# Mutating a minibinder against MORN repeat-containing protein 2

Target, MORN repeat-containing protein 2: MNCVFQLFLLFSTEGECSRLASGVIMRSGTGKHTSENGIVYTGEWHEDKMHGTGTLQLPSGALYEGEFKDNMYHGTGTYTFPDGSTYKGHFHKNRLEGEGAFTNMQGLVWTGEFHGKAALGLKMQHNI

Starting binder: MLSEDQKEKIHFLLLLVDMHPDDRLKKRQYNGGGSEYTEEEREEDKEFFKEIFEAIQEILNEN

Predicted structure:
Amino acid sequence: MNCVFQLFLLFSTEGECSRLASGVIMRSGTGKHTSENGIVYTGEWHEDKMHGTGTLQLPSGALYEGEFKDNMYHGTGTYTFPDGSTYKGHFHKNRLEGEGAFTNMQGLVWTGEFHGKAALGLKMQHNI
Amino acid sequence: MLSEDQKEKIHFLLLLVDMHPDDRLKKRQYNGGGSEYTEEEREEDKEFFKEIFEAIQEILNEN
Repeated sequence: MNCVFQLFLLFSTEGECSRLASGVIMRSGTGKHTSENGIVYTGEWHEDKMHGTGTLQLPSGALYEGEFKDNMYHGTGTYTFPDGSTYKGHFHKNRLEGEGAFTNMQGLVWTGEFHGKAALGLKMQHNI
Repeated sequence: MLSEDQKEKIHFLLLLVDMHPDDRLKKRQYNGGGSEYTEEEREEDKEFFKEIFEAIQEILNEN
């Protein structure tokens, strides 16, 4: 079934929903949410959590496209920074983790192992 | 003088600093956090920025 909820000028949500035996309605399936603080999510939901494939637009201008689990970046994804540079690789609980590539604004690429606490063993490989 | 590789590594580390406020905003929107910093969040921020500083220092010491 589909849900539409919109509170003008504050936030909105629309998309597929499911009803629990208790009568509680949750976002489940594909949907869009525009928050009051300016976050826009379009993608898959599971029991009111961002889960599966989706796109998150942040008010800073940053954009994440990829996999989510329990409202967090998880799995494979691409994070576009506000200046247009990108990281493409793996995420675990919102953090850059594992093999990936950083592409700067000029299109130059650094590859290697990324760590969620970037200082601990960050290695980048210049490919010109 | 820093090499182009060193400059881009520092640029990337500074982009992670800019990513941090967005992560806090997302957490509060979707995970039910309050508007004020907790002590745990303050400690996480201190550790995060210390790691960024140490990574920048390591890059600078490569010369």

Every structure and outcome here is a computed prediction, untested by experiment.

## Step 1: Lys9 to Arg, Leu15 to His

In the starting binder, the first template, Lys9 has no steady partner and Leu15 packs against target Phe81 and Phe102. With both mutations, predicted affinity is much lower. No reliable pose emerges to explain this, and neither mutation can be singled out.

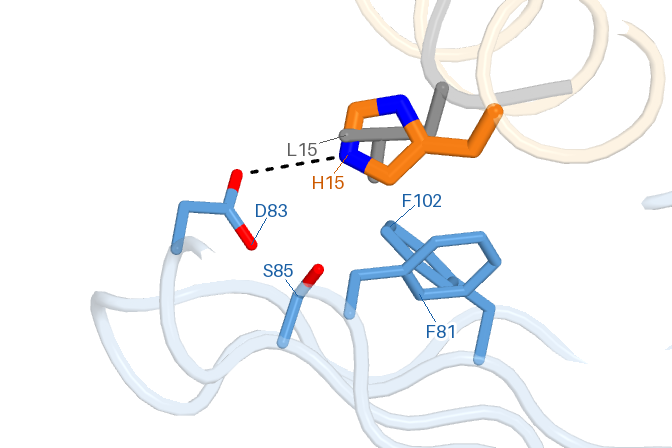
Leu15 to His, with the old side chain gray, the new one orange and target residues, including Phe81 and Phe102, blue. Throughout, dashed lines are the polar contacts of just the one model drawn; the text counts only contacts that most of the models share.

## Step 2: Asp23 to Asn, Lys26 to Val

Binder Asp23 grazes target Tyr73 and Asn94, while Lys26 lies against target Leu56 and Tyr73 and hydrogen-bonds to Asn94. Predicted affinity is higher, and both mutations enter the template. Asn23 packs against target Asn94, Val26 keeps only Leu56, and binder Met19 reaches target Tyr73. Removing two charges beside a largely hydrophobic patch may make it easier to bury.

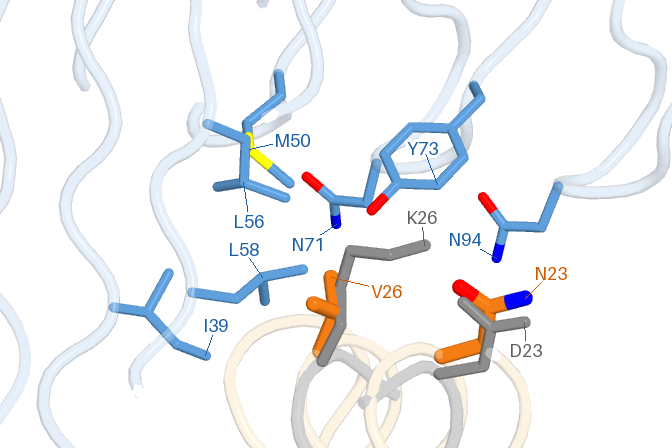
Lys26 to Val and Asp23 to Asn, with target Leu56, Tyr73 and Asn94.

## Step 3: Glu51 to Met

On the binder's second helix, Glu51 touches target Ala118 and Ala119, hydrogen-bonding to the Ala118 backbone. Predicted affinity is about the same, so the template stands. Met51 trades that bond for packing against target Lys117 and Ala118, possibly an even exchange.

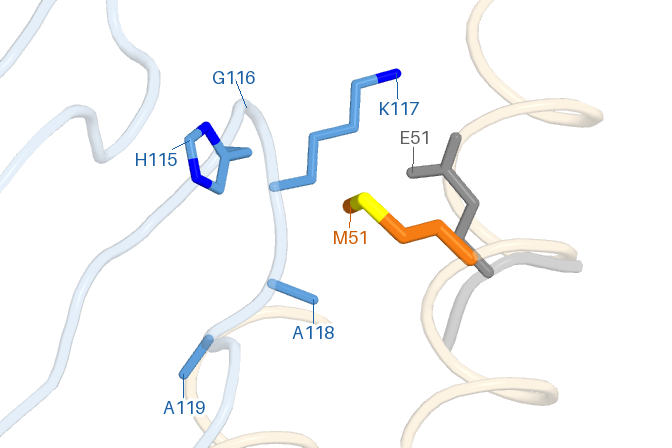
Glu51 to Met beside target Lys117, Ala118 and Ala119.

## Step 4: Gln29 to Thr, Glu51 to Asp

Binder Gln29 contacts target Ser35 and Ile39 and hydrogen-bonds to Asn37; binder Glu51 still meets target Ala118 and Ala119. The pair gives higher predicted affinity and is carried forward. Thr29 retains target Asn37 and Ile39, and Asp51 touches both alanines without the backbone bond. Shorter side chains may lose less freedom on binding, though their separate effects are unknown.

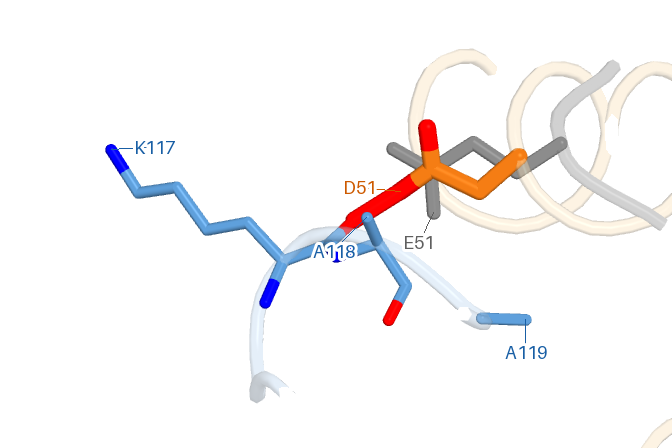
Glu51 to Asp beside target Lys117, Ala118 and Ala119.

## Step 5: Asn23 to Leu, Glu44 to Tyr

In this template, Asn23 only brushes target Tyr73 and Asn94, and Glu44 just reaches target Arg95. Predicted affinity hardly moves, and neither mutation is kept. Leu23 settles against both its neighbours, while Tyr44 rests on target Arg95 and bonds to the Gly116 backbone. Binder Phe12 loses target Leu96 and Met124, perhaps cancelling those gains.

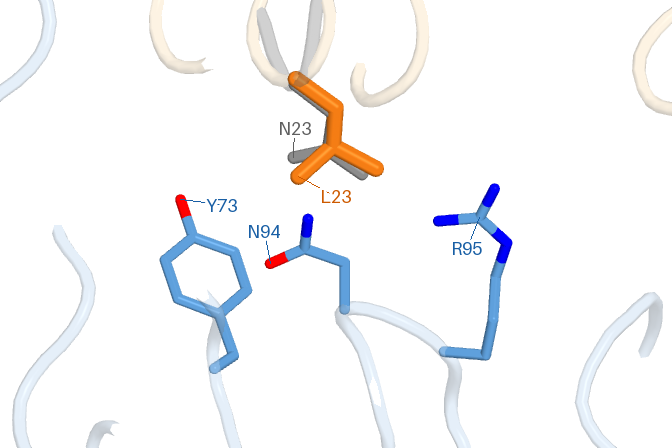
Asn23 to Leu near target Tyr73, Asn94 and Arg95.

## Step 6: Phe12 to Tyr, Ala55 to Glu

Phe12, on the binder's first helix, nestles among target Phe81, Tyr87, Leu96, Phe102, Phe114, Leu122 and Met124. Binder Ala55 skims target Ala119. Predicted affinity is lower for this pair. Tyr12 contacts only target Leu96, Phe114 and Ala119, and Glu55 finds no lasting partner. The hydrophobic pocket probably accommodates a hydroxyl poorly, although Glu55 may contribute.

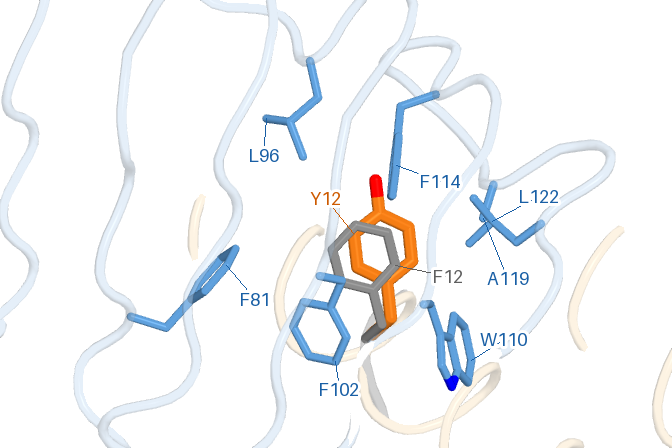
Phe12 to Tyr among target Phe81, Leu96, Phe102 and Phe114.

## Step 7: Tyr30 to Gln

Binder Tyr30 hydrogen-bonds to target His33 and packs against it, Ile39, Trp45, Met50 and Asn71. This mutation alone leaves predicted affinity much lower. Gln30 holds only target Met50 and Asn71, suggesting that a flexible amide cannot replace the broad ring and its hydroxyl.

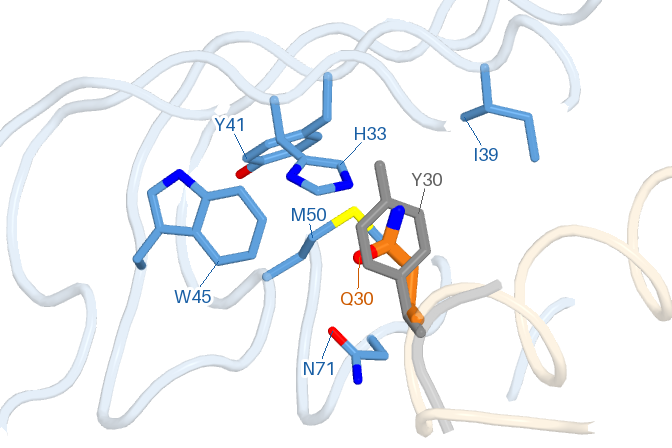
Tyr30 to Gln with target His33, Ile39, Trp45, Met50 and Asn71.

## Step 8: Leu16 to Tyr, Glu58 to Lys

Binder Leu16 rests on target Leu96, whereas binder Glu58 has no steady contact. Much lower predicted affinity follows. The complex cannot be placed with confidence, so crowding by the larger Tyr16 is only a guess, and the charge reversal could also matter.

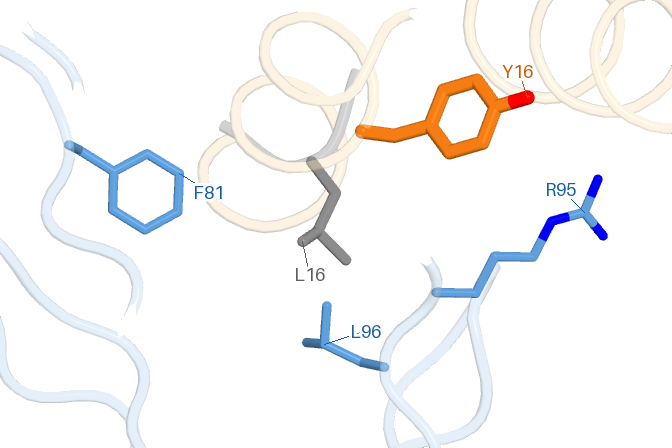
Leu16 to Tyr near target Phe81, Arg95 and Leu96.

## Step 9: Leu15 to Ile, Asp51 to Leu

Binder Leu15 sits against target Phe81 and Phe102, and Asp51 against target Ala118 and Ala119. Predicted affinity comes out far lower. Ile15 keeps both rings, Leu51 shifts to target Lys117, and binder Phe12 loses target Tyr87 and Leu122. Isoleucine's branching near the backbone might disturb helix packing, but the contacts neither explain so large a drop nor separate the mutations.

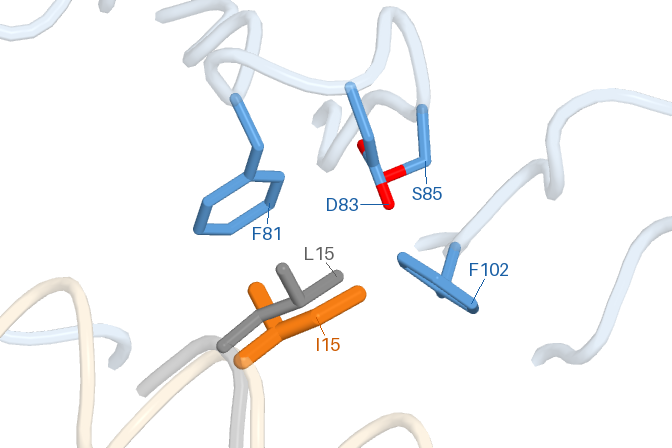
Leu15 to Ile beside target Phe81 and Phe102.

## Step 10: Phe12 to Glu, Leu15 to Lys

Binder Phe12 and Leu15 share the hydrophobic surface around target Phe81 and Phe102. With both replaced, predicted affinity is far lower. Glu12 touches only target Phe102, Trp110 and Met124; Lys15 keeps both rings and forms a salt bridge with target Asp83. The cost of burying charges likely outweighs that bridge, and binder Asp5 and His11 also lose hydrogen bonds.

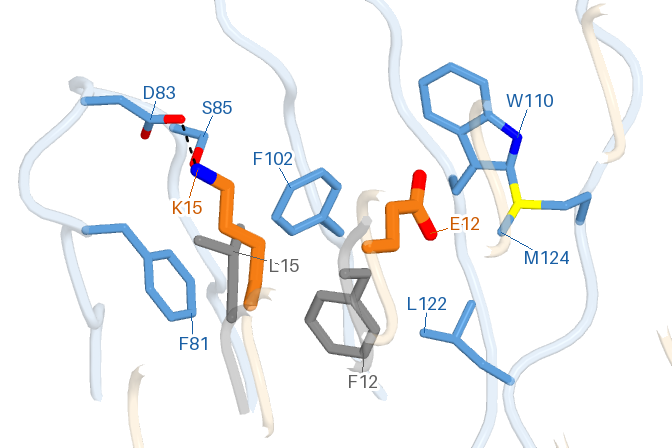
Phe12 to Glu and Leu15 to Lys, with target Phe81, Asp83, Phe102 and Trp110.

## Step 11: Leu15 to Tyr

Binder Leu15, against target Phe81 and Phe102, now changes alone. The result is lower predicted affinity. Tyr15 retains both rings and adds hydrogen bonds to target Asp83 and Ser85, but binder Asp5 and Glu8 lose theirs to target Trp110 and Asn104. The bulkier ring may nudge the start of the helix out of place.

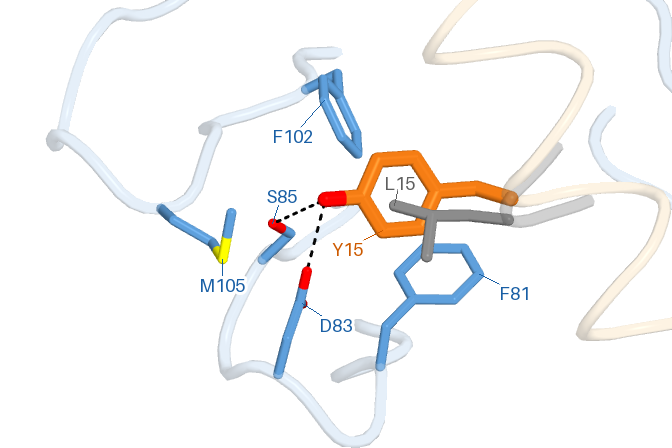
Leu15 to Tyr with target Phe81, Asp83, Ser85 and Phe102.

## Step 12: Pro21 to Ala

Pro21 lies within the binder's first helix and has no steady target contact. Predicted affinity is higher with alanine, which joins the template. Ala21 has no partner either, while binder Met19 moves from target Phe81 to Phe91. Alanine restores the backbone hydrogen-bond donor that proline lacks, plausibly steadying the binding helix.

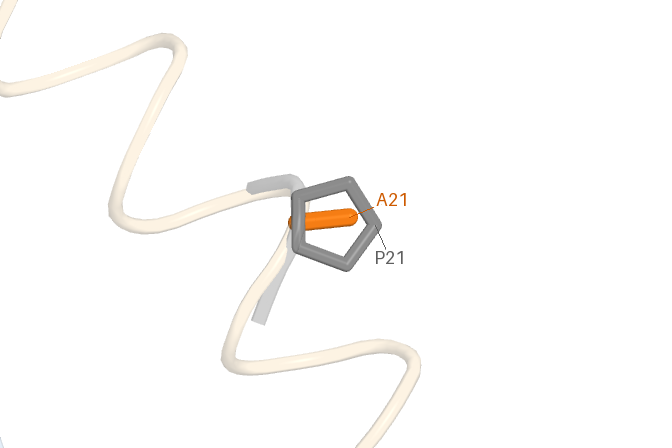
Pro21 to Ala, with no target residue near enough to draw.

## Step 13: Arg24 to Phe

Binder Arg24 makes no lasting contact with the target. Predicted affinity is essentially unchanged, and arginine stays. Phe24 finds no partner either, so this side chain probably matters little to the interface.

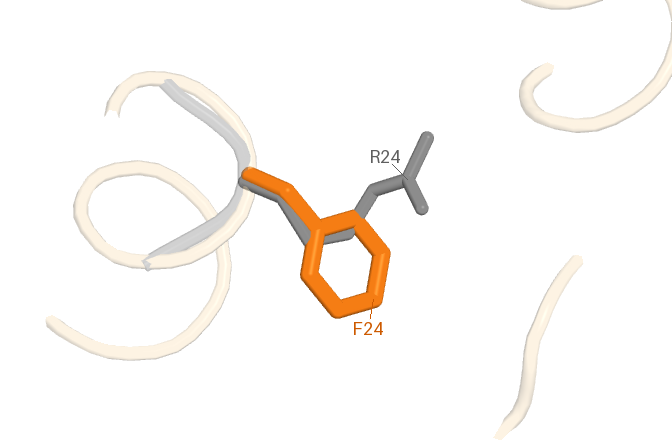
Arg24 to Phe, with no target residue in drawing range.

## Step 14: Glu8 to Val, Arg28 to Lys

Binder Glu8 hydrogen-bonds to target Asn104 and leans on Trp110; binder Arg28 has no steady partner. The variant has similar predicted affinity and is set aside. Val8 packs against target Phe102 and Trp110, which may offset the lost bond, while Lys28 stays unengaged.

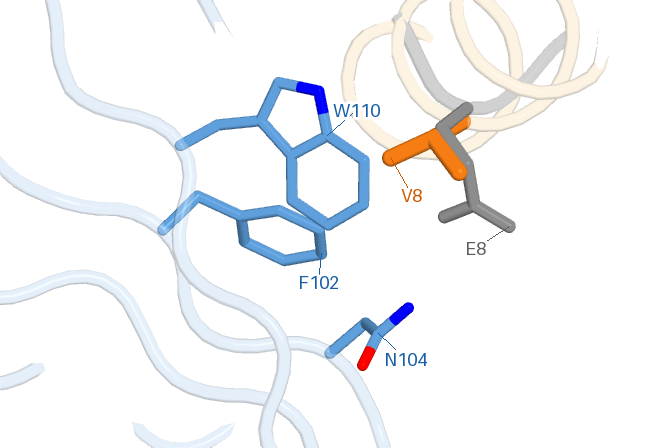
Glu8 to Val near target Phe102, Asn104 and Trp110.

## Step 15: Leu15 to His, Glu47 to Asp

Binder Leu15 still contacts target Phe81 and Phe102, and binder Glu47 lacks a stable contact. Predicted affinity stays about level, leaving the template unchanged. His15 keeps both rings and hydrogen-bonds to target Asp83 and Ser85; Asp47 grazes target Arg95. Unlike tyrosine, the smaller histidine seems to fit without costing binder Asp5 and Glu8 their bonds. The drop in step 1 may therefore reflect Arg9 or the earlier template.

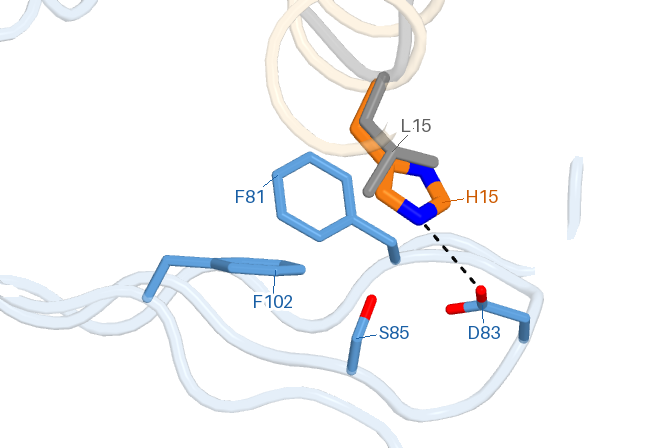
Leu15 to His with target Phe81, Asp83, Ser85 and Phe102.

## Step 16: Glu8 to Pro, Ala55 to Leu

Binder Glu8 engages target Asn104 and Trp110, and Ala55 lightly touches target Leu120. Together the mutations give lower predicted affinity. Pro8 keeps only target Trp110, binder Asp5 loses its bond to that residue, and Leu55 merely skims target Ala118 and Leu120. Since Val8 also gives up the Asn104 bond without an evident penalty, helix distortion by proline is a likelier cause, though Leu55 cannot be excluded.

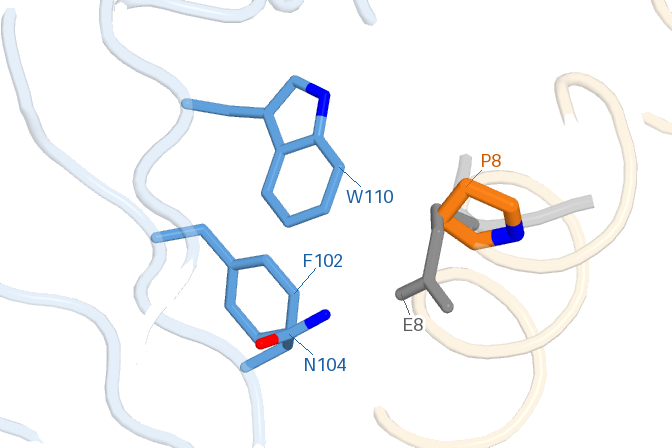
Glu8 to Pro near target Phe102, Asn104 and Trp110.

## The resulting design

The best design is the template from step 12: MLSEDQKEKIHFLLLLVDMHADNRLVKRTYNGGGSEYTEEEREEDKEFFKDIFEAIQEILNEN

It carries Pro21 to Ala, Asp23 to Asn, Lys26 to Val, Gln29 to Thr and Glu51 to Asp. Its predicted affinity is much higher than the starting binder's, and its interface is modelled with confidence.

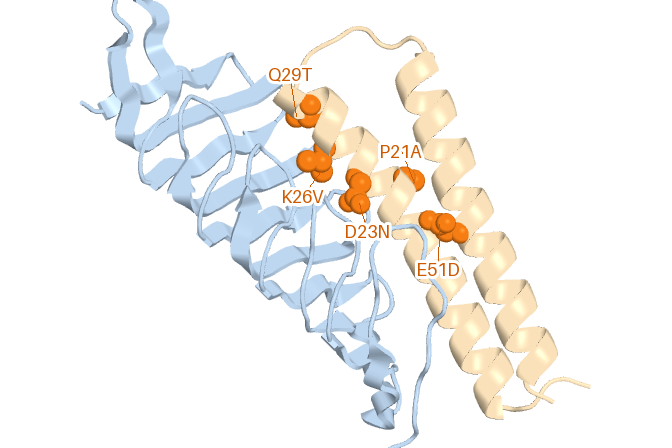
The final complex, with the target pale blue, the binder pale orange and the mutated side chains as orange spheres.

## What this target wants

The predictions favor a proline-free first helix carrying two aromatic anchors: Phe12 in the hydrophobic pocket around target Leu96, Phe102 and Phe114, and Tyr30 against target His33, Ile39 and Trp45. Between them, binder Leu15, Leu16, Met19 and Val26 supply modestly sized hydrophobic side chains, with histidine tolerated at 15 in one context. Neutral Asn23 and short Asp51 suit the edges, though each arrives with a second mutation.

Polar side chains complete the modelled interface: binder Asp5, Glu8, Asp22, Thr29 and Asn31 hydrogen-bond to target Trp110, Asn104, Ser60, Asn37 and Asn71, respectively. Binder positions 24, 28 and 47 appear permissive.

Single mutations argue against glutamine at 30 and tyrosine at 15. Less certainly, because they come in pairs, the predictions also disfavor a hydroxyl or charge at 12, lysine or isoleucine at 15, tyrosine at 16 and proline at 8. Extra contacts appear to offer little when they displace existing ones.